Side-chain replacements in a nanobody against a cyanobacterial nucleotidyl transferase domain

The starting design was a 121-residue nanobody modelled against a polymerase nucleotidyl transferase domain-containing protein from Cyanophyceae. All structures and binding effects were computed, not measured, and may be mistaken. Residues are numbered sequentially along each chain, without an antibody numbering scheme.

Target: MNIQKKSSNFIQQRLKLSPIDITNICEQWKIKKMSLFGSILREDFNHNSDIDILIQFAPYARQGLLTLAKLKHHLEDMTQRSVDIVVQESVENSENWIRKEEILNTAQIIYEQR

Starting design: EVQLVESGGGLVQAGGFLRLSCELRGSTFSLNNVAWFRQAPGKEREFVAGMVLETSYAEFVKGRFTISRDNAKSTVYLQMSSLKPEDTAIYFCARVINYFGEISEEQVVYWGRGTQVTVSS

Backbone model:
Amino acid sequence: MNIQKKSSNFIQQRLKLSPIDITNICEQWKIKKMSLFGSILREDFNHNSDIDILIQFAPYARQGLLTLAKLKHHLEDMTQRSVDIVVQESVENSENWIRKEEILNTAQIIYEQR
Amino acid sequence: EVQLVESGGGLVQAGGFLRLSCELRGSTFSLNNVAWFRQAPGKEREFVAGMVLETSYAEFVKGRFTISRDNAKSTVYLQMSSLKPEDTAIYFCARVINYFGEISEEQVVYWGRGTQVTVSS
């Protein structure tokens, strides 16, 4: 629970993406909000950990499975880690209340379009 | 579109207490990444308290303020106690990005309109 209290930029160090990288990806892929969840926010994050990313697409973005696969591949190339992408609408529609609540309580926003 | 609506400000005597509320309207999937800032007359806006990964507080509050939330109401609270005249300011709720680890004005995506807190001596 207690992740590096005095360290600035620990998310940047783990994610290895600059704020500019994040902005460019989100603009290119029409992402309104990008958040991290899972082990990247915790002390048990290690060399083998996946990066769990929660994405909300812009209202006019029509994203299919191929688009998600391309985005996943792009992020994996940039981060050099396995990336799991979860779309916010699928979590909102999920019957798995425990997972939904876990994501809601822990996700940390790293990009949000105004 | 996300909208932040503050309430609960007012006039209170020194030593008193207030609870500020920040309701997140629109797409409010997560109440994380919310912080309170304040701006006293003639001063720059400064961080007060944040709910980003963990709760955090500016040094000048020194245990007098508590940030909390109610997910069912999509609301973040700032409980203020032992209020001092120096706490007189407009208090702003803000949605922030947690990319740099510390909370500052540069991380703010959305501001609320603010609520006035006035502490009389």

The binder sat along the target strand spanning Gln108 to Glu112. In CDR1, Phe29 lay against target Leu54, Val91, Ile103 and Leu104, while Ser30, Asn32 and Asn33 hydrogen-bonded to the target backbone. Leu53 of CDR2 met target Phe10, Leu41 and Gln108. In CDR3, Arg95 formed a salt bridge with target Glu112, and Tyr99 reached the helical surface around target Ile11 and Pro19. Each variant was built on the current lead, initially this design, and compared with it.

(1) The binder bearing Ser30Thr/Asn33Val/Gly101Val was predicted to underperform the current lead by a wide margin. Ser30 and Asn33 had hydrogen-bonded to the backbone of target Leu104 and Ile109, respectively, and Gly101 had grazed target Ser7 to Asn9. Valine has no polar side chain to offer at position 33, but the variant could not be placed reliably, leaving the cause uncertain.

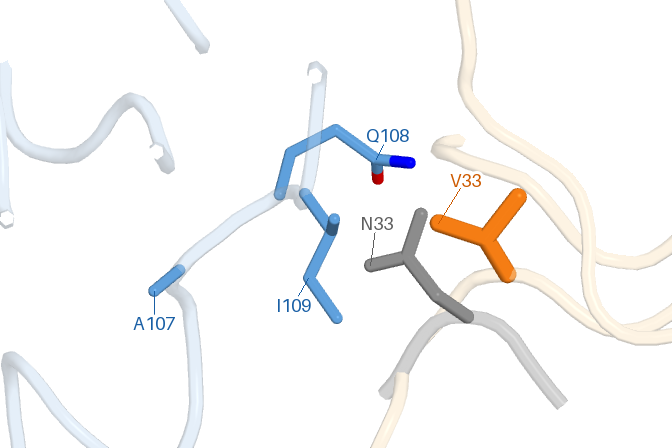
Asn33Val beside target Ala107, Gln108 and Ile109, with the old side chain gray, the new one orange and target residues blue. These views use one predicted model apiece and draw its polar contacts as dashes; the text counts only contacts that most of the models share.

(2) When Phe29Leu/Asn32Val/Phe100Tyr was introduced, predicted binding declined sharply. Phe29 had occupied a largely hydrophobic patch, Asn32 had bonded to the backbone of target Asn105 and Ala107, and Phe100 had touched target Pro19. No dependable arrangement emerged. A smaller side chain on the patch and the loss of an amide were both plausible costs.

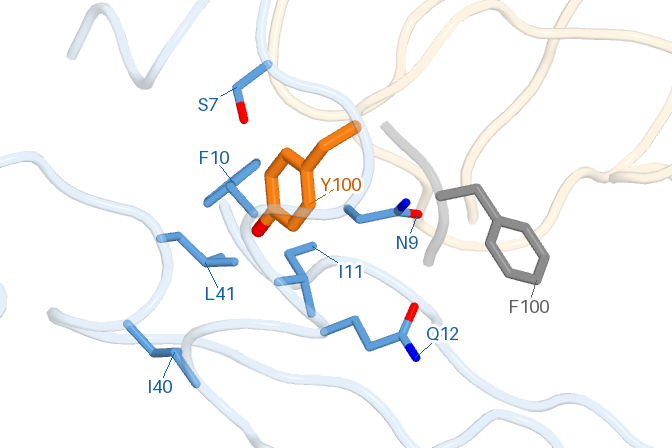
Phe100Tyr, with the variant laid onto the earlier pose, near target Phe10, Ile11 and Gln12.

(3) With Val52Asp/Tyr99Ser/Tyr110Met adopted, the target was expected to be held far more weakly. Tyr99 had covered target Ile11, Pro19, Ile22 and Ile110, and Tyr110 had rested on target Glu112 and bonded to the Gln113 backbone. Val52 had only brushed target Gln108. The variant's position was unresolved, and removing both rings may have sacrificed too much contact surface.

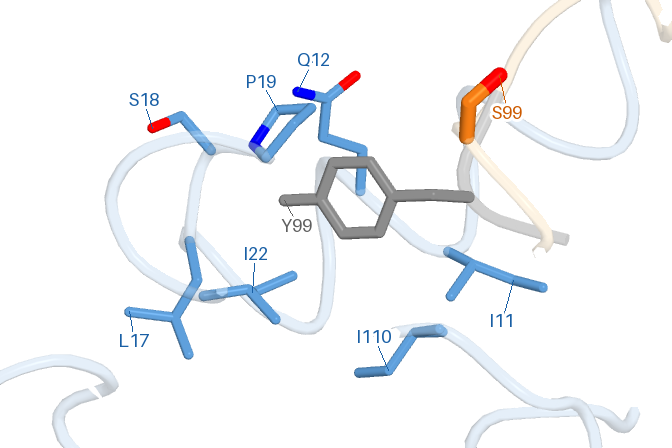
Tyr99Ser with target Ile11, Pro19, Ile22 and Ile110.

(4) The Asn33Thr/Asn98Val/Tyr110Gln variant seemed likely, as modelled, to bind far less tightly than the current lead. Asn33 and Asn98 had hydrogen-bonded to target Ile109 and Gln108, respectively, and Tyr110 had lain against target Glu112. No trustworthy complex was obtained. All three sites bordered the same target strand, so disruption there was a reasonable inference.

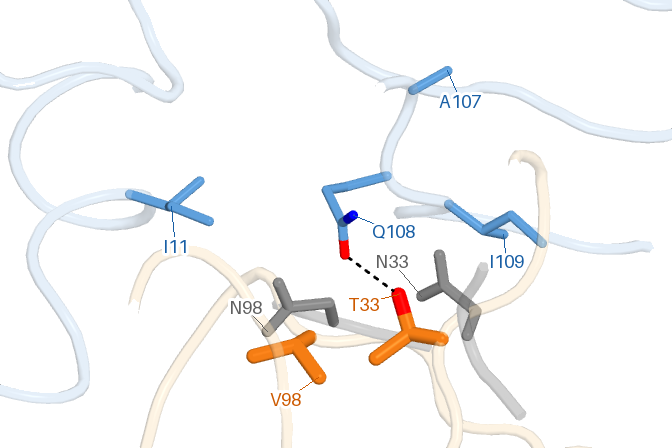
Asn98Val and Asn33Thr with target Gln108 and Ile109.

(5) The binder bearing Tyr99Leu/Ser104Thr/Val109Ser outperformed the current lead in the prediction and succeeded it. Val109 had simply rested against target Glu112, whereas Ser109 added a hydrogen bond, as suits a hydroxyl beside a carboxylate. Leu99 kept only target Pro19 from the tyrosine's broad footprint, but binder Phe100 now reached target Ile11. Position 104 made no steady contact before or after. The new bond and the rearranged CDR3 contacts may both have contributed.

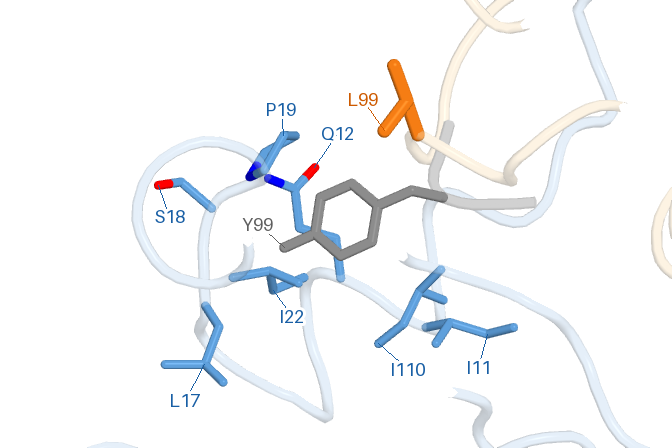
Tyr99Leu with target Ile11, Gln12, Pro19 and Ile22.

(6) On introduction of Asn32Leu/Leu53Tyr/Ser109Gly, computed binding fell steeply. Asn32 had bonded to target Asn105 and Gln108, Leu53 had fitted against target Phe10 and Leu41, and Ser109 had bonded to target Glu112. The variant found no reliable placement. It lacked two polar side chains and carried a bulkier one at position 53, any of which could have mattered.

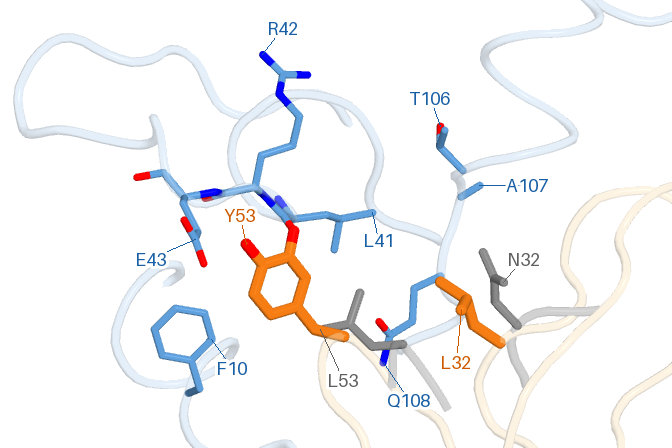
Leu53Tyr and Asn32Leu with target Phe10, Leu41, Ala107 and Gln108.

(7) Adopting Leu53Ile/Leu99Pro was predicted to loosen the hold on the target greatly. Ile53 kept the backbone bond to target Gln108 but exchanged target Leu41 for Ile11, and Pro99 touched target Ile110 instead of Pro19. Binder Asn32 lost its bonds to target Asn105 and Gln108, and binder Asn98 its bond to target Ser8. Proline's restricted backbone or isoleucine's branching may have displaced these polar contacts.

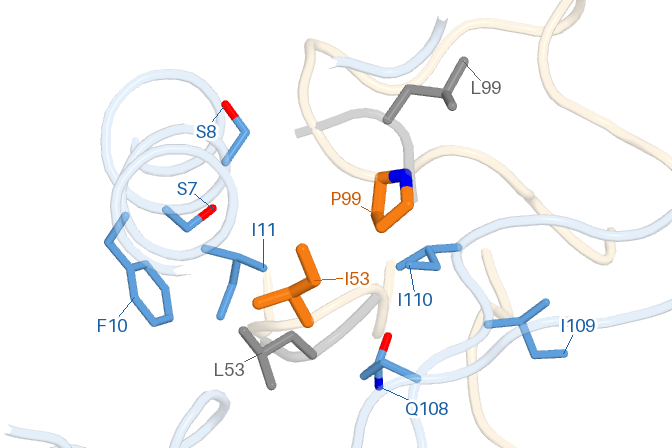
Leu53Ile and Leu99Pro with target Phe10, Ile11, Gln108 and Ile110.

(8) The Asn32His/Thr55Tyr variant was expected to bind much less tightly than the current lead. Thr55 had made no lasting contact, whereas Asn32 had bonded to the backbone of target Asn105. With no credible model of the complex, a poor fit of histidine was only a conjecture, and the added tyrosine could also have interfered.

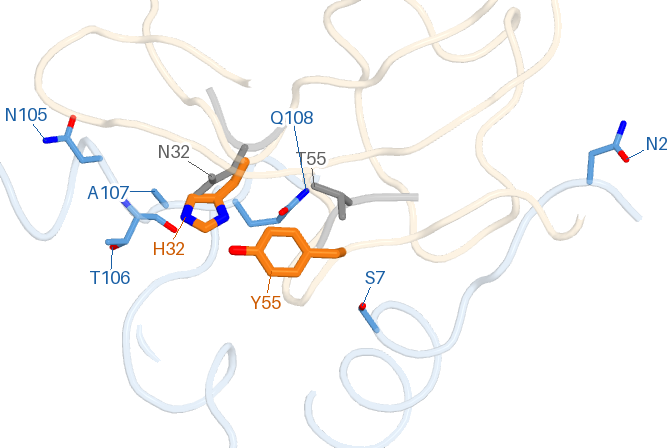
Asn32His and Thr55Tyr with target Asn2, Ser7, Asn105 and Gln108.

(9) The binder bearing Asn32Arg/Ser56Leu/Ile103Ser fell far short of the current lead in the prediction. Ser56 had scarcely reached target Gln4, and binder Ile103 had no steady partner. Asn32 was the most engaged of the three, and long, charged arginine may have been unable to reproduce its close approach to the target backbone. The variant's placement remained uncertain.

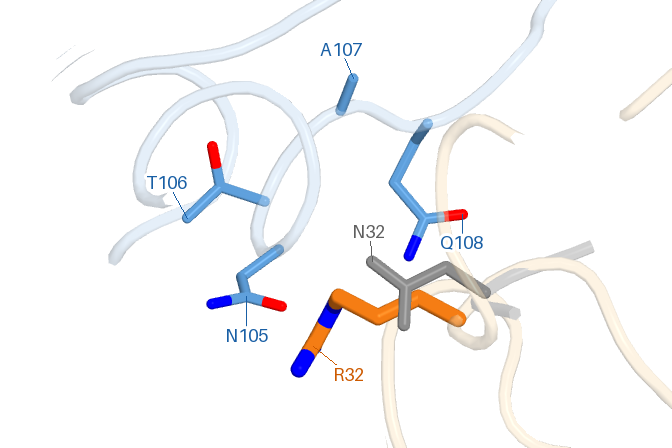
Asn32Arg beside target Asn105 to Gln108.

(10) When Glu102Asp/Ser109Glu was introduced, modelled binding deteriorated greatly. Binder Glu102 had made no persistent contact, while Ser109 had hydrogen-bonded to target Glu112. No settled arrangement resulted. Placing one carboxylate beside another would probably have turned that attraction into repulsion.

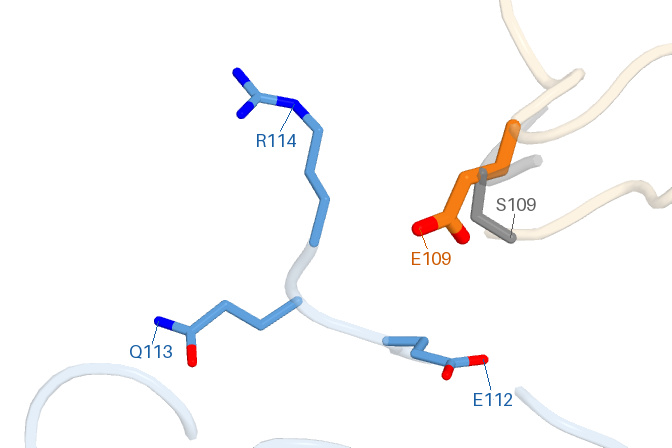
Ser109Glu with target Glu112, Gln113 and Arg114.

(11) With Ile103Asn/Val108Asp in place, the predicted grip on the target was far weaker. Binder position 103 stayed without a steady contact. Val108 had made a backbone hydrogen bond to target Arg114, which Asp108 merely grazed despite the complementary charge. The binder shifted, with Phe29 gaining target Val91 and Ile103, but Ser30 losing its bond to target Ala107 and Leu53 leaving target Phe10. The shift may have cost more than it recovered.

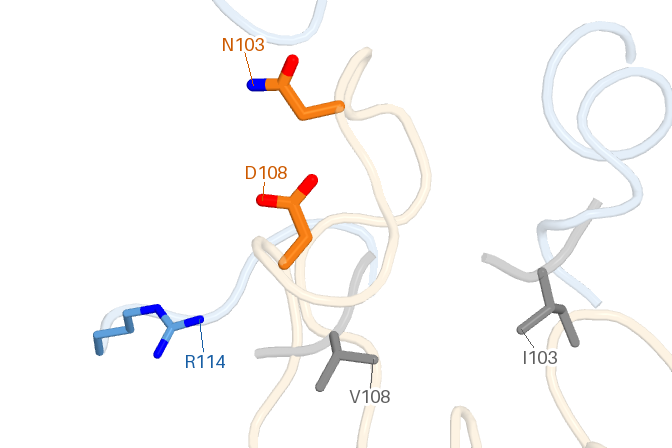
Ile103Asn and Val108Asp, with the old binder laid onto the new pose, and target Arg114.

(12) The Ile97Ser/Phe100Trp variant was predicted to bind more tightly than the current lead and took its place. Ile97 had leaned on target Ile109 and Tyr111, whereas Ser97 formed a backbone-to-backbone hydrogen bond with Tyr111 and touched Glu112. Trp100 retained phenylalanine's contacts with target Ile11, Gln12 and Ile110, gave up Ile22 and added Ser8 and Pro19. The small serine plausibly let the backbones approach, while the larger ring spanned more of the helical surface.

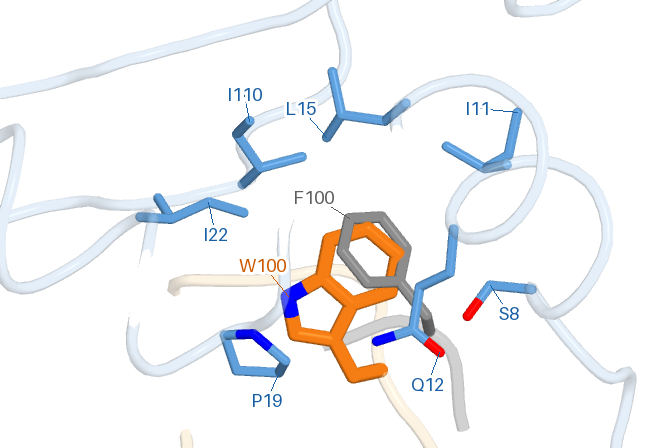
Phe100Trp with target Ser8, Ile11, Gln12, Pro19 and Ile110.

(13) The binder bearing Thr28Ala/Leu31Ile was computed to surpass the current lead and was carried forward. Neither original residue had contacted the target steadily, nor did Ile31, but the backbone of Ala28 bonded to target Lys33. Binder Phe29 gained target Leu54 and Ile103, and Ser30 settled against target Leu104, although binder Asn32 and Arg69 lost bonds to the target Asn105 backbone. The benefit was probably indirect, through a reseating of CDR1.

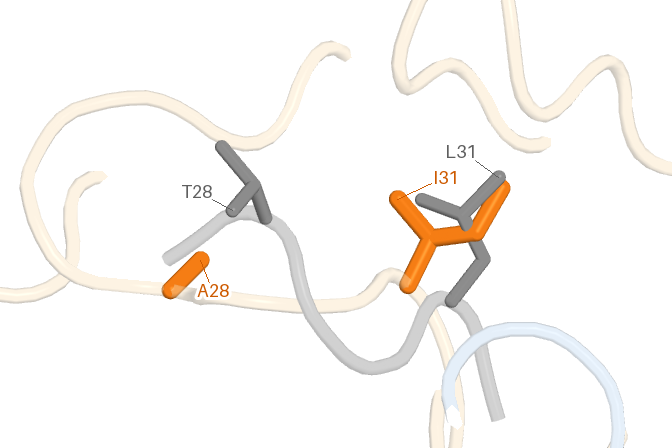
Thr28Ala and Leu31Ile, with the old binder laid onto the new pose and no target residue close enough to be drawn.

(14) Once Phe29Tyr/Asn32Asp/Ser97Thr was introduced, predicted binding dropped severely. Phe29 had sat in its hydrophobic patch, Asn32 had bonded to the backbone of target Leu104 and Ala107, and Ser97 had paired with target Tyr111. The complex could not be modelled with assurance. Tyrosine may have buried a hydroxyl, and aspartate, unlike asparagine, cannot donate a side-chain hydrogen bond to backbone carbonyls.

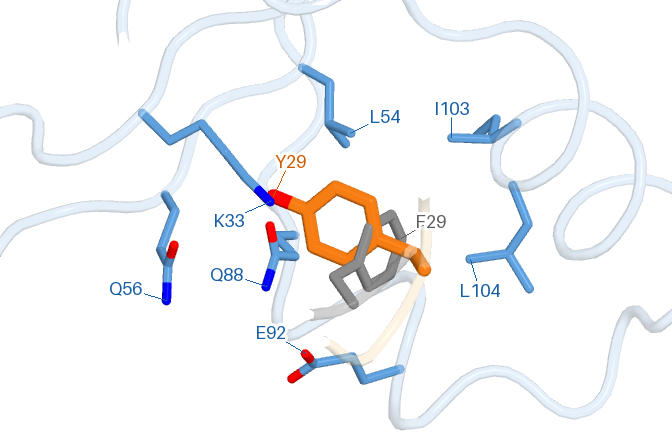
Phe29Tyr, with the variant laid onto the earlier pose, among target Leu54, Gln88, Ile103 and Leu104.

(15) Were Trp100Phe/Ser109Leu adopted, the target was expected to be held much more weakly. Phe100 kept only target Pro19, losing tryptophan's contacts with Ile11, Gln12 and Ile110. Leu109 lay against target Tyr111 instead of bonding to Glu112, and binder Ser97 traded its pairing with Tyr111 for a bond to the target Ile110 backbone. The result was consistent with a preference for tryptophan and serine, without separating their effects.

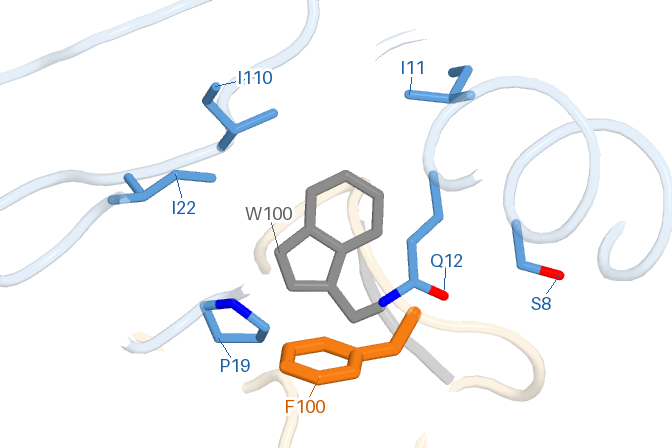
Trp100Phe with target Ile11, Gln12, Pro19 and Ile110.

(16) The Ser56Asn/Ile103Val variant appeared in the prediction to bind about as tightly as the current lead, which was retained. Binder Ser56 and Ile103 had both touched target Gln4, the serine also through a hydrogen bond. Neither new residue made a steady contact, suggesting that this site near the target's N-terminus contributed little.

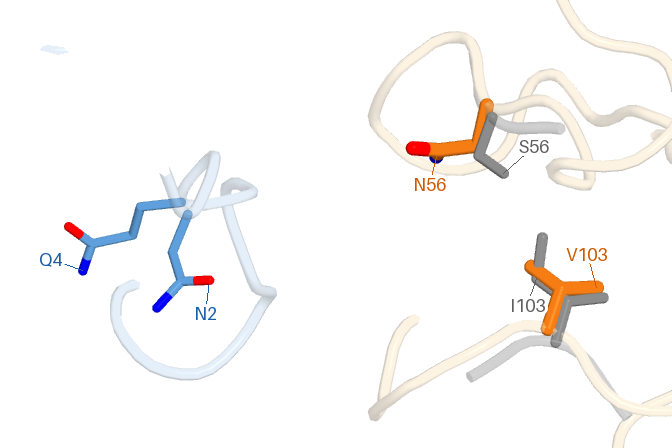
Ser56Asn and Ile103Val with target Asn2 and Gln4.

(17) The binder bearing Leu53Met/Ser56Ile was predicted to underperform the current lead. Met53 kept target Ile11 and Gln108 and exchanged Ser7 for Phe10 and Leu41, while Ile56 moved from target Gln4 to Ser7. However, binder Ser97 lost its pairing with target Tyr111, and Trp100 lost target Ile11. The added hydrophobic contact in CDR2 apparently did not offset the disturbance to CDR3.

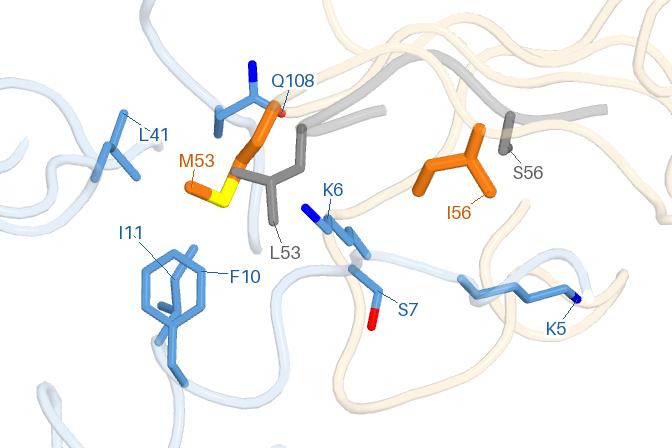
Leu53Met and Ser56Ile with target Ser7, Phe10, Ile11 and Leu41.

(18) When Asn33His/Leu53Tyr/Leu99Phe was introduced, computed binding declined drastically. Asn33 had bonded to the target Ile109 backbone, and both leucines had lain against target Gln108, with Leu99 also touching Ile110. No convincing placement was found. Three rings along this strand may have crowded it, although tyrosine had been accommodated at position 99 in the starting design.

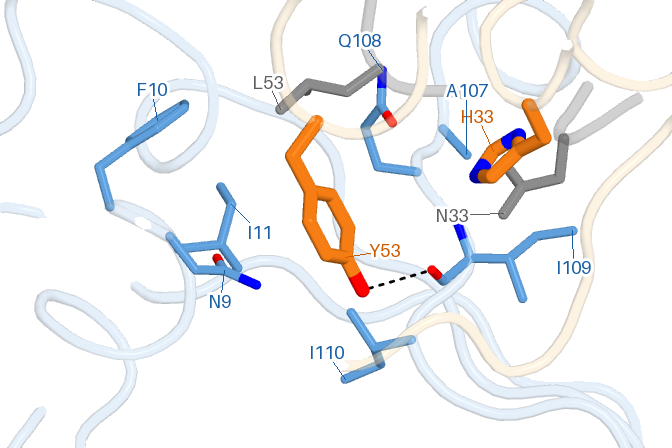
Leu53Tyr and Asn33His with target Phe10, Ile11, Gln108 and Ile109.

(19) With Tyr57Trp/Ser109Asp adopted, the modelled hold on the target was far weaker. Tyr57 had no regular partner, whereas Ser109 had bonded to target Glu112. The variant's orientation was undetermined. As with glutamate at position 109, charge repulsion was a likely explanation, though the tryptophan could not be excluded.

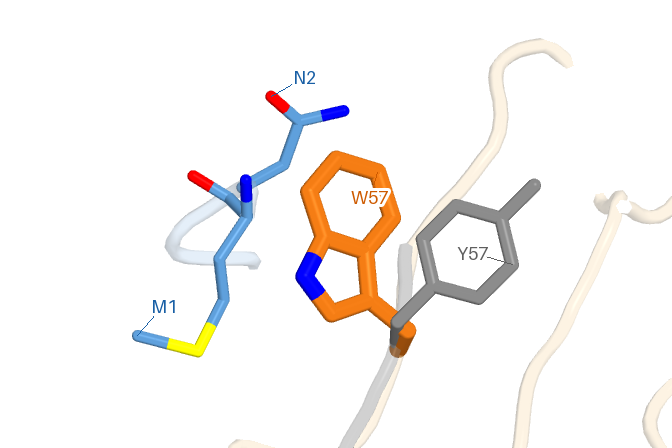
Tyr57Trp, with the variant laid onto the earlier pose, near target Met1 and Asn2.

The best design overall was variant 13, which combined Thr28Ala/Leu31Ile/Ile97Ser/Tyr99Leu/Phe100Trp/Ser104Thr/Val109Ser. It was predicted to bind far better than the starting design, and its interface was modelled with confidence.

Final design: EVQLVESGGGLVQAGGFLRLSCELRGSAFSINNVAWFRQAPGKEREFVAGMVLETSYAEFVKGRFTISRDNAKSTVYLQMSSLKPEDTAIYFCARVSNLWGEITEEQVSYWGRGTQVTVSS

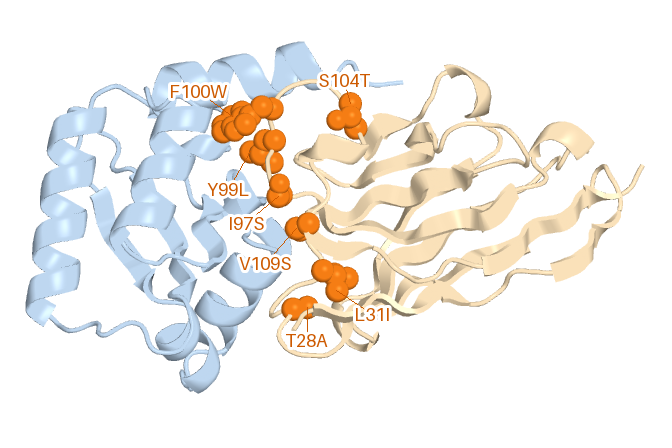
The whole final complex, with the target pale blue, the binder pale orange and side chains differing from the start as orange spheres.

Because replacements always came in groups, preferences at single positions remained inferences. The predictions favored a binder that followed the target strand from Gln108 to Glu112 with compact side chains and hydrogen bonds to the backbone. These included binder Asn32 at target Leu104 and Ala107, Asn33 at target Ile109, and Ser97 paired with target Tyr111. Target Glu112 was best met by the hydroxyl of binder Ser109, alongside the Arg95 salt bridge and the Tyr110 ring. Hydrophobic contact came from binder Phe29 on the target patch around Leu54 and Leu104, Trp100 across target Ile11, Pro19 and Ile110, and leucines at 53 and 99 beside target Gln108. Binder Ala28 and Ile31 accompanied a favorable seating of CDR1, while contacts with target Gln4 appeared dispensable.

The predictions disfavored every variant that replaced binder Phe29, Asn32, Asn33, Leu53 or Tyr110. They also argued against an acid, glycine or leucine at 109, serine, proline or phenylalanine at 99, and added bulk that came at the expense of hydrogen bonds along the target strand.